Fitting a nanobody to the loops of CheD

A protein surface built largely from loops poses a mixed chemical problem. Greasy side chains lie beside charged groups and exposed backbone, and a binder that displaces water must make up for the hydrogen bonds it removes. The site here was such a surface, on the chemotaxis protein CheD from the Telluria group.

Target sequence: MAITLPRPAMSANAMQPQQTDVRHVWAGAFAVGTGDMVLTALLGSCVGIGIIWRRKKRCALAHCLLAEAPAGDSGLDIRYVSNAVPALLRGLGARPEDYAELEVVAAGGASLFDHTQSPLRVGERNILAFDRAVATFGLRVVHQFLGGTQGSRITLHCATLTFDTRRLNGG

Starting nanobody: QLQLVESGGGLVQAGGSMRLSCAASGFTSIENMGWHRQAPGKQRELVAKILADVGVYDDSVKGRFTISRDNTKNTVYLQMNSLKVEDTAVYYCAAAVLSGDDFGPYWGQGTQVTVSS

In silico complex, binder last:
Amino acid sequence: MAITLPRPAMSANAMQPQQTDVRHVWAGAFAVGTGDMVLTALLGSCVGIGIIWRRKKRCALAHCLLAEAPAGDSGLDIRYVSNAVPALLRGLGARPEDYAELEVVAAGGASLFDHTQSPLRVGERNILAFDRAVATFGLRVVHQFLGGTQGSRITLHCATLTFDTRRLNGG
Amino acid sequence: QLQLVESGGGLVQAGGSMRLSCAASGFTSIENMGWHRQAPGKQRELVAKILADVGVYDDSVKGRFTISRDNTKNTVYLQMNSLKVEDTAVYYCAAAVLSGDDFGPYWGQGTQVTVSS
Repeated sequence: MAITLPRPAMSANAMQPQQTDVRHVWAGAFAVGTGDMVLTALLGSCVGIGIIWRRKKRCALAHCLLAEAPAGDSGLDIRYVSNAVPALLRGLGARPEDYAELEVVAAGGASLFDHTQSPLRVGERNILAFDRAVATFGLRVVHQFLGGTQGSRITLHCATLTFDTRRLNGG
Repeated sequence: QLQLVESGGGLVQAGGSMRLSCAASGFTSIENMGWHRQAPGKQRELVAKILADVGVYDDSVKGRFTISRDNTKNTVYLQMNSLKVEDTAVYYCAAAVLSGDDFGPYWGQGTQVTVSS
């Protein structure tokens, strides 16, 4: 059983154990974080899309496997970048007038098999879908760590409203 | 030991069908699996890939080939219908493995598919 979320808001004056609440965002999911939460994802060809909302002290992270949802899709399948971006915005409680202040961070989209000549690189498709979603919603990207042949990790620290992206070791 | 083992290749007449299998053993965290092929004198190219339960296909095989998986056996299949002589190649199973701090490729040994006119 996964453990240990910080206790709900509690009596204020007691010294509380301060624990970082690390939330691993699995493929096809997203999470919204505040306080001492840390959101993180390991990324291969998937794209991790992070958003920091500094004024509201919120962050969010989505872990997307695929680029564009099929026509007629309900909009609920977070595996797709095209669905995940609006879901992140809704999860943050952001309205269109807020979008310009959001700070977007992205990582992933790697092509593991770069020594083969293939036009069907899922990572590249995911990056293109990310670019399209950014353009569609008028979002400001403050950091990109996309592409290449190595995996990556994206981490958002909600307490400090900071992020880190790093390359994974090659296997 | 980590292994990808292909089976099902062989000789088939143009217009015919064939099913390839790729069994993965020893892996705990596969991001995706797929099939690549290499015809004589050509570069290896992606044919189809499955991510979760969604298949992605090269345009040259779309509508003719179907990738699927059996989660209970950790096995991926490529159903090839309406085969053409230009589908002749060695077909390789591949897996993208994301484990700890590693993201690395694994390849099978390949299985020959020969389509005769």

Every structure and binding verdict here came from computation, with no experimental measurement behind it. Residues are numbered sequentially along each chain, without an antibody numbering scheme. Each round mutated the best design so far, called the incumbent.

Round 1 made P105->R in the binder's CDR3 loop. The starting design could not be placed reliably on CheD, so the proline had no assignable contacts. The modelled interface improved greatly, and the variant became the incumbent. R105 hydrogen-bonded to target Q150 and the backbone of L112, T149 and G171, and lay against L112, F113 and G171. Arginine can donate hydrogen bonds to several carbonyls at once, which probably helped settle the pose.

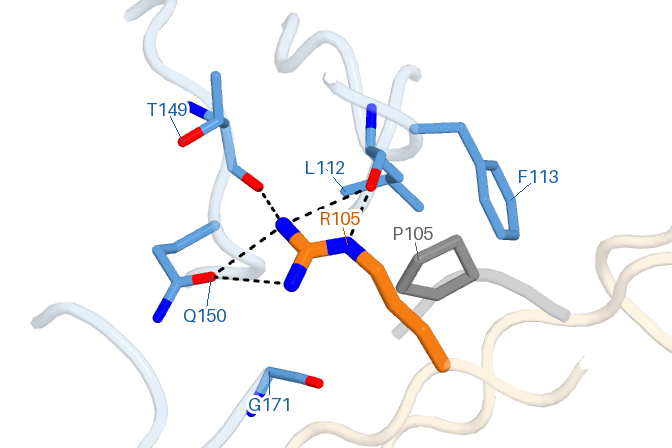
P105->R near target L112, F113, T149, Q150 and G171, with the old side chain gray, the new one orange and target residues blue. The close-ups each come from a single predicted structure, whose polar contacts are dashed; some don't hold up in repeat predictions, and the text doesn't count them.

Round 2 tried A52->L in CDR2, where alanine grazed target L65. Predicted affinity was essentially unchanged, and the incumbent stayed. The leucine did rest on L65, but that contact alone apparently added little.

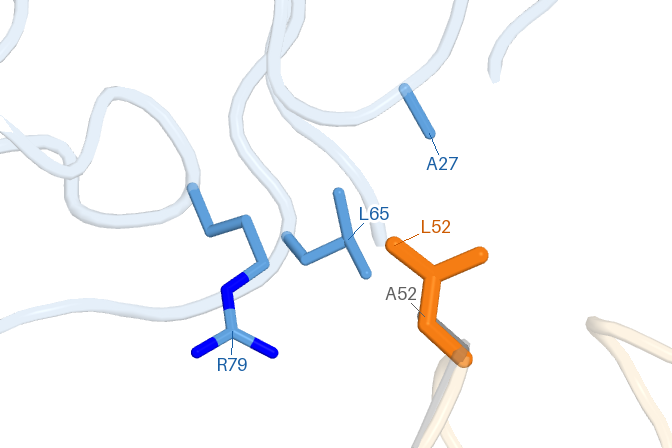
A52->L beside target A27, L65 and R79.

Round 3 combined A52->L + V54->L + Y57->H in CDR2. V54 had packed against target L66, while A52 and Y57 only brushed target L65 and L120, respectively. Computed binding went up, and all three mutations were carried forward. L52 met target A27 and L65, L54 reached target R79 as well as L66, and H57 remained marginal. The longer reach at 54 is a plausible explanation, although this round did not isolate it.

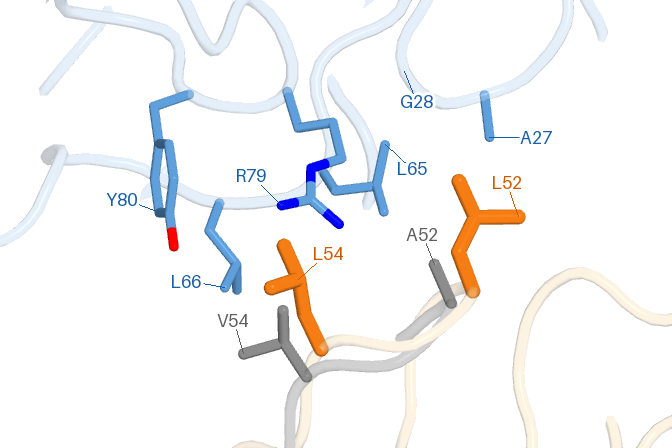
V54->L and A52->L among target A27, L65, L66, R79 and Y80.

Round 4 introduced R105->V, replacing the arginine that bonded to the backbone of target L112, T149 and G171. Predicted affinity fell sharply. Valine kept only the contact with target F113, and binder W107 lost its own hold on that ring. The arginine's value therefore seemed to lie in its reach and hydrogen bonds, which neither valine nor proline can supply.

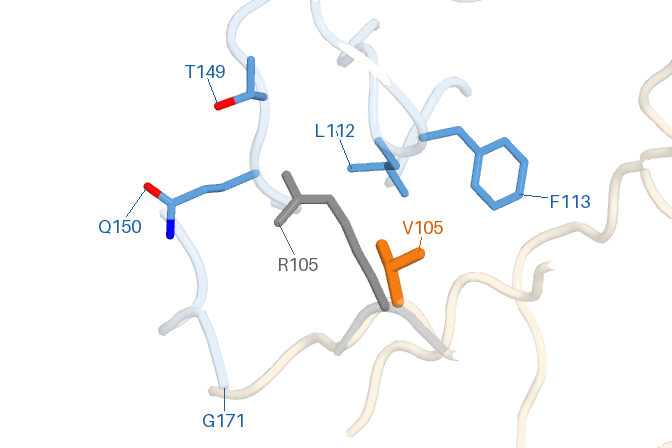
R105->V with target L112, F113, T149, Q150 and G171.

In round 5, V56->W changed a CDR2 valine seated against target L66 and L120. The modelled interface deteriorated badly. Tryptophan touched target P119 and L120 but left L66, while binder L51 came away from target L65 and L66. The large ring probably could not fit without displacing its neighbours.

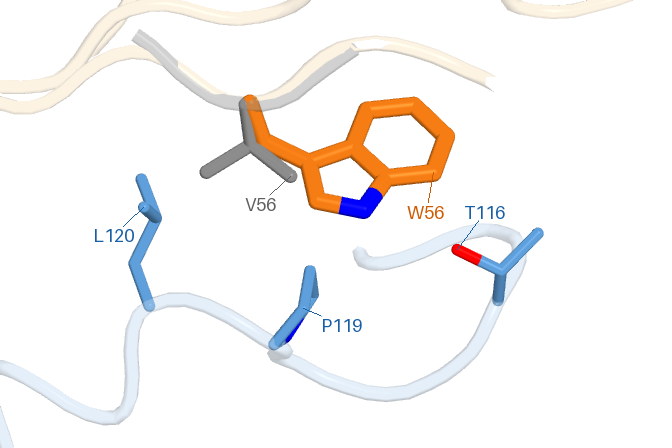
V56->W near target T116, P119 and L120, with the old binder laid onto the new pose.

Round 6 tested S99->E at a CDR3 position in faint contact with target L42. Computed binding held about level, so serine was retained. Glutamate made the same glancing contact, suggesting that its charge had found no partner.

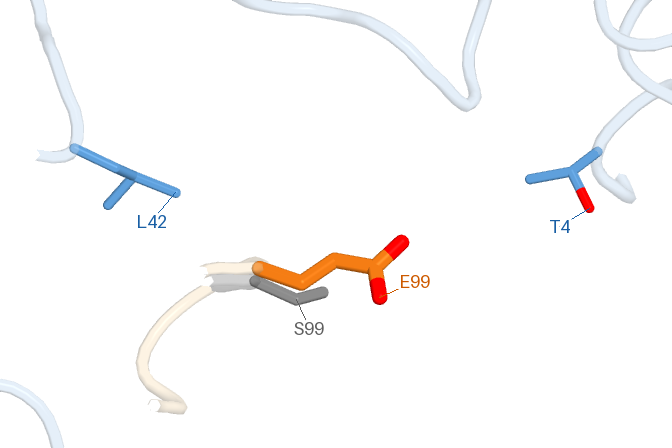
S99->E beside target T4 and L42.

Round 7 brought together L54->Y + L98->S + G100->S. L54 had rested on target L66 and R79. In CDR3, L98 had nestled against target L42, L43 and L168, and the G100 backbone had bonded to target R153. The combination was predicted to diminish binding greatly. The nanobody adopted a different pose, with Y54 at target L42, R153 and L168, S98 at target S45 and L65, and S100 without a lasting partner. Losing both leucines may have undone the earlier arrangement, but no single mutation could be blamed.

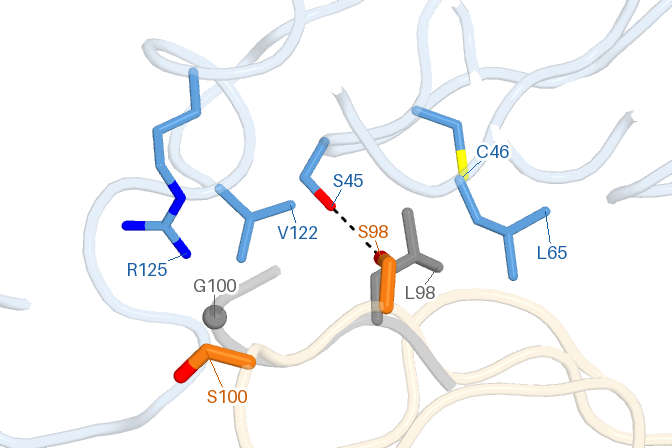
L98->S and G100->S with target S45, C46, L65, V122 and R125, the old binder laid onto the new pose.

Round 8 moved to CDR1 with T28->Y, where threonine had no persistent contact with CheD. The prediction hardly moved, and the mutation was dropped. Tyrosine found no partner either, as would be expected outside the interface.

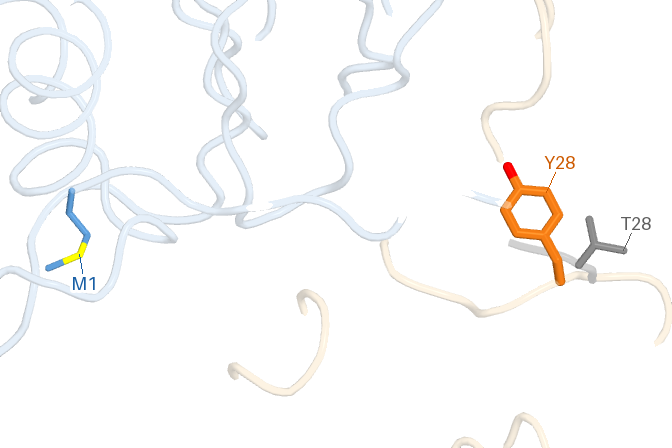
T28->Y shown with target M1.

Round 9 altered CDR3 through G100->L + D101->W + D102->E. Alongside the G100 backbone bond to target R153, D101 had formed a salt bridge with that arginine and backbone hydrogen bonds with target N169. D102 had only skimmed target L168 and N169. Computed binding went down steeply. L100 kept its backbone bond and E102 stayed peripheral, whereas W101 lost both the salt bridge and the hydrogen bonds. Removing D101 was thus the likeliest cause, though it was not tested alone.

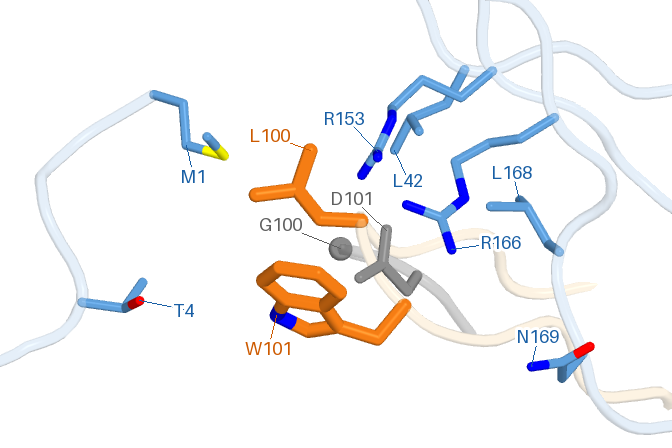
D101->W and G100->L near target L42, R153, L168 and N169.

Round 10 made L54->S, exchanging the leucine that lay on target L66 and R79. This was expected to hurt binding severely. Serine barely reached target L65, and the losses spread, with binder L51 leaving target L65 and L66 and binder L46 leaving target L120. New hydrogen bonds from binder E31 to target S45 did not compensate. A small polar group presumably could not support the hydrophobic cluster around CDR2.

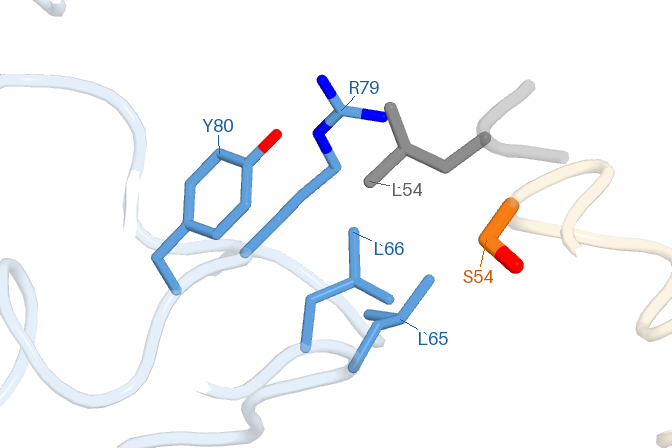
L54->S among target L65, L66, R79 and Y80.

Round 11 examined G100->A, at the glycine whose backbone bonded to target R153. Predicted affinity stayed about the same, leaving the incumbent in place. Alanine preserved the bond, consistent with an interaction that needed no particular side chain.

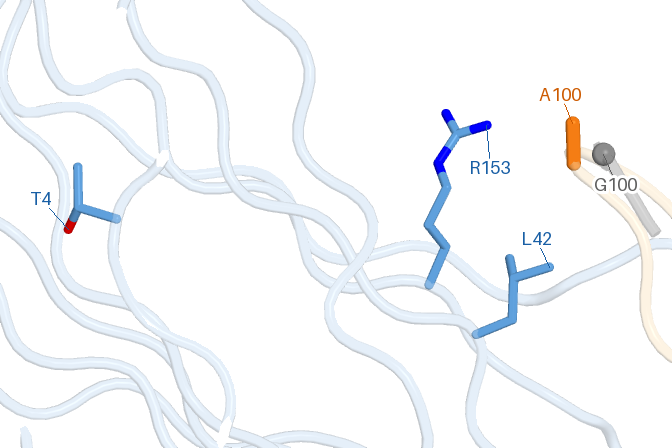
G100->A beside target T4, L42 and R153.

In round 12, L54->A shortened the side chain touching target L66 and R79. The modelled interface deteriorated. Alanine only brushed those residues, and binder V56 traded target L66 for V122. The loss was milder than with serine, suggesting that shortening this side chain had a cost and that making it polar added another.

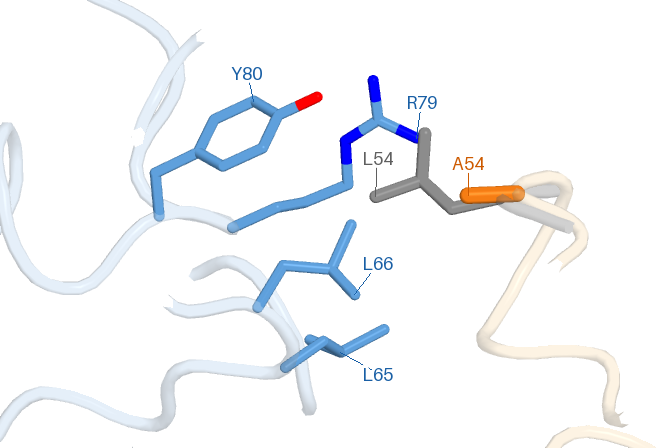
L54->A with target L65, L66, R79 and Y80.

Round 13 applied E31->K + N32->L + D102->R across CDR1 and CDR3. All three original residues made only light contacts: E31 with target A27, L42, G44, C46 and H63, N32 with target S45 and L112, and D102 with target L168 and N169. Predicted affinity fell a long way. No reliable pose remained, so contacts could not explain the result. Two charge reversals might have been unfavourable at a site bearing arginines, but their effect could not be separated from that of the leucine.

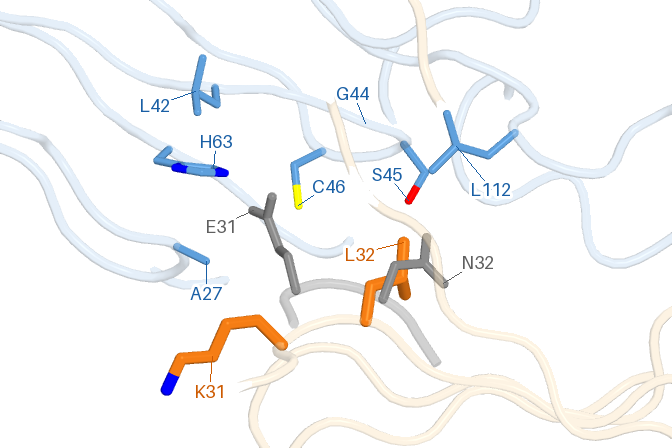
E31->K and N32->L near target A27, G44, S45, H63 and L112, with the variant laid onto the earlier design's pose.

Round 14 tried N32->E, at the CDR1 asparagine that sat loosely by target S45 and L112. The mutation was predicted to boost binding and joined the incumbent. E32 hydrogen-bonded to S45 and packed against L112, although binder L51 and D58 lost contact with target L66 and P119, respectively. Glutamate's extra carbon probably brought an acceptor within reach of the serine hydroxyl.

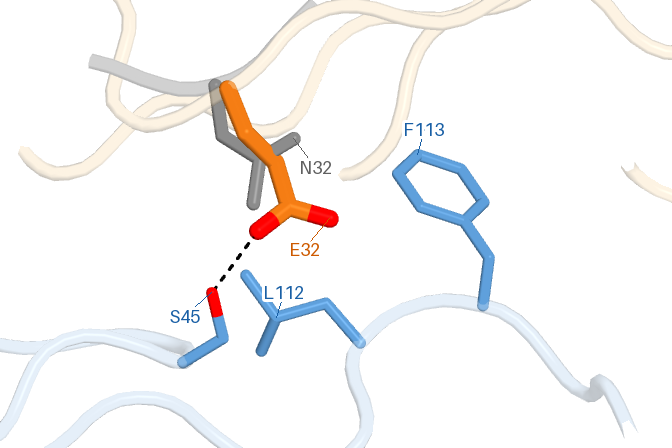
N32->E beside target S45, L112 and F113.

Round 15 made E32->L, replacing the glutamate that engaged target S45 and L112. Computed binding went down markedly, and E32 was kept. Leucine lay against target L112 and F113 but offered S45 no hydrogen bond. CDR2 also loosened, losing the salt bridge from binder D53 to target R79 and some packing on target L65 and L66. The polar contact may have helped orient the whole nanobody in a way that extra hydrophobic surface could not.

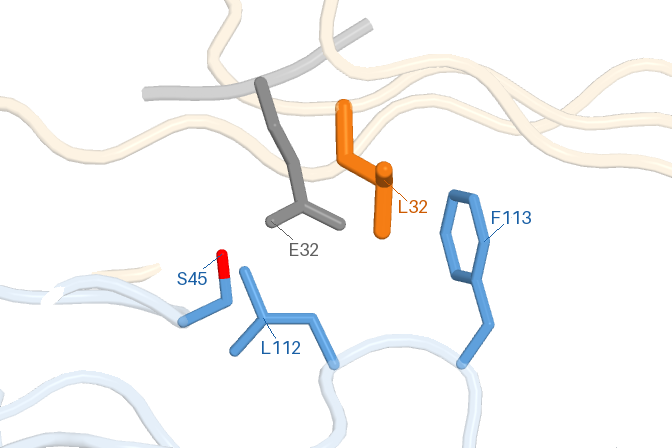
E32->L beside target S45, L112 and F113.

The best design overall was the one from round 14, carrying N32->E + A52->L + V54->L + Y57->H + P105->R. Its pose was predicted with confidence, and its modelled interface was far better than that of the starting nanobody.

Final sequence: QLQLVESGGGLVQAGGSMRLSCAASGFTSIEEMGWHRQAPGKQRELVAKILLDLGVHDDSVKGRFTISRDNTKNTVYLQMNSLKVEDTAVYYCAAAVLSGDDFGRYWGQGTQVTVSS

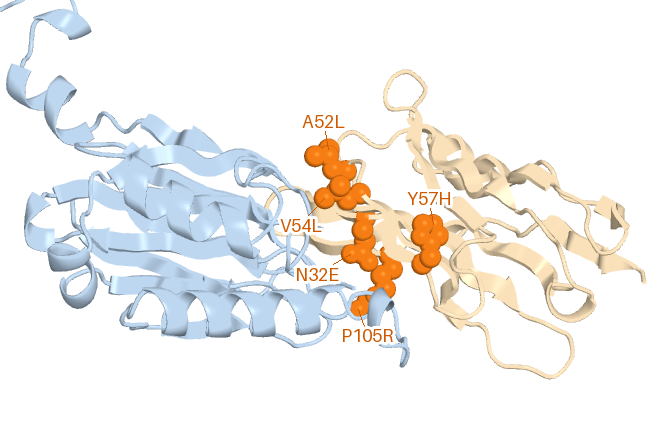
The whole final complex, with CheD pale blue, the nanobody pale orange and side chains that differ from the start as orange spheres.

Taken together, the predictions favored hydrophobic packing held in register by well-placed polar groups. Single mutations gave the clearest support for arginine at binder position 105, donating to exposed target backbone, and glutamate at 32, reaching target S45. They also supported leucine at 54 against target L66 and R79, and a compact valine at 56 against target L66 and L120. The final model, with less direct evidence, pointed to acidic binder residues D53 and D101 opposite target R79 and R153, binder L98 on target L42, L43 and L168, and binder F103 along the target's C-terminal tail.

The substitutions tried singly at binder positions 28, 52, 99 and 100 made little computed difference. The predictions disfavored shrinking position 54, placing a bulky ring at 56, and exchanging the hydrogen-bonding side chains at 32 or 105 for purely hydrophobic ones, even beside target residues as greasy as L112 and F113.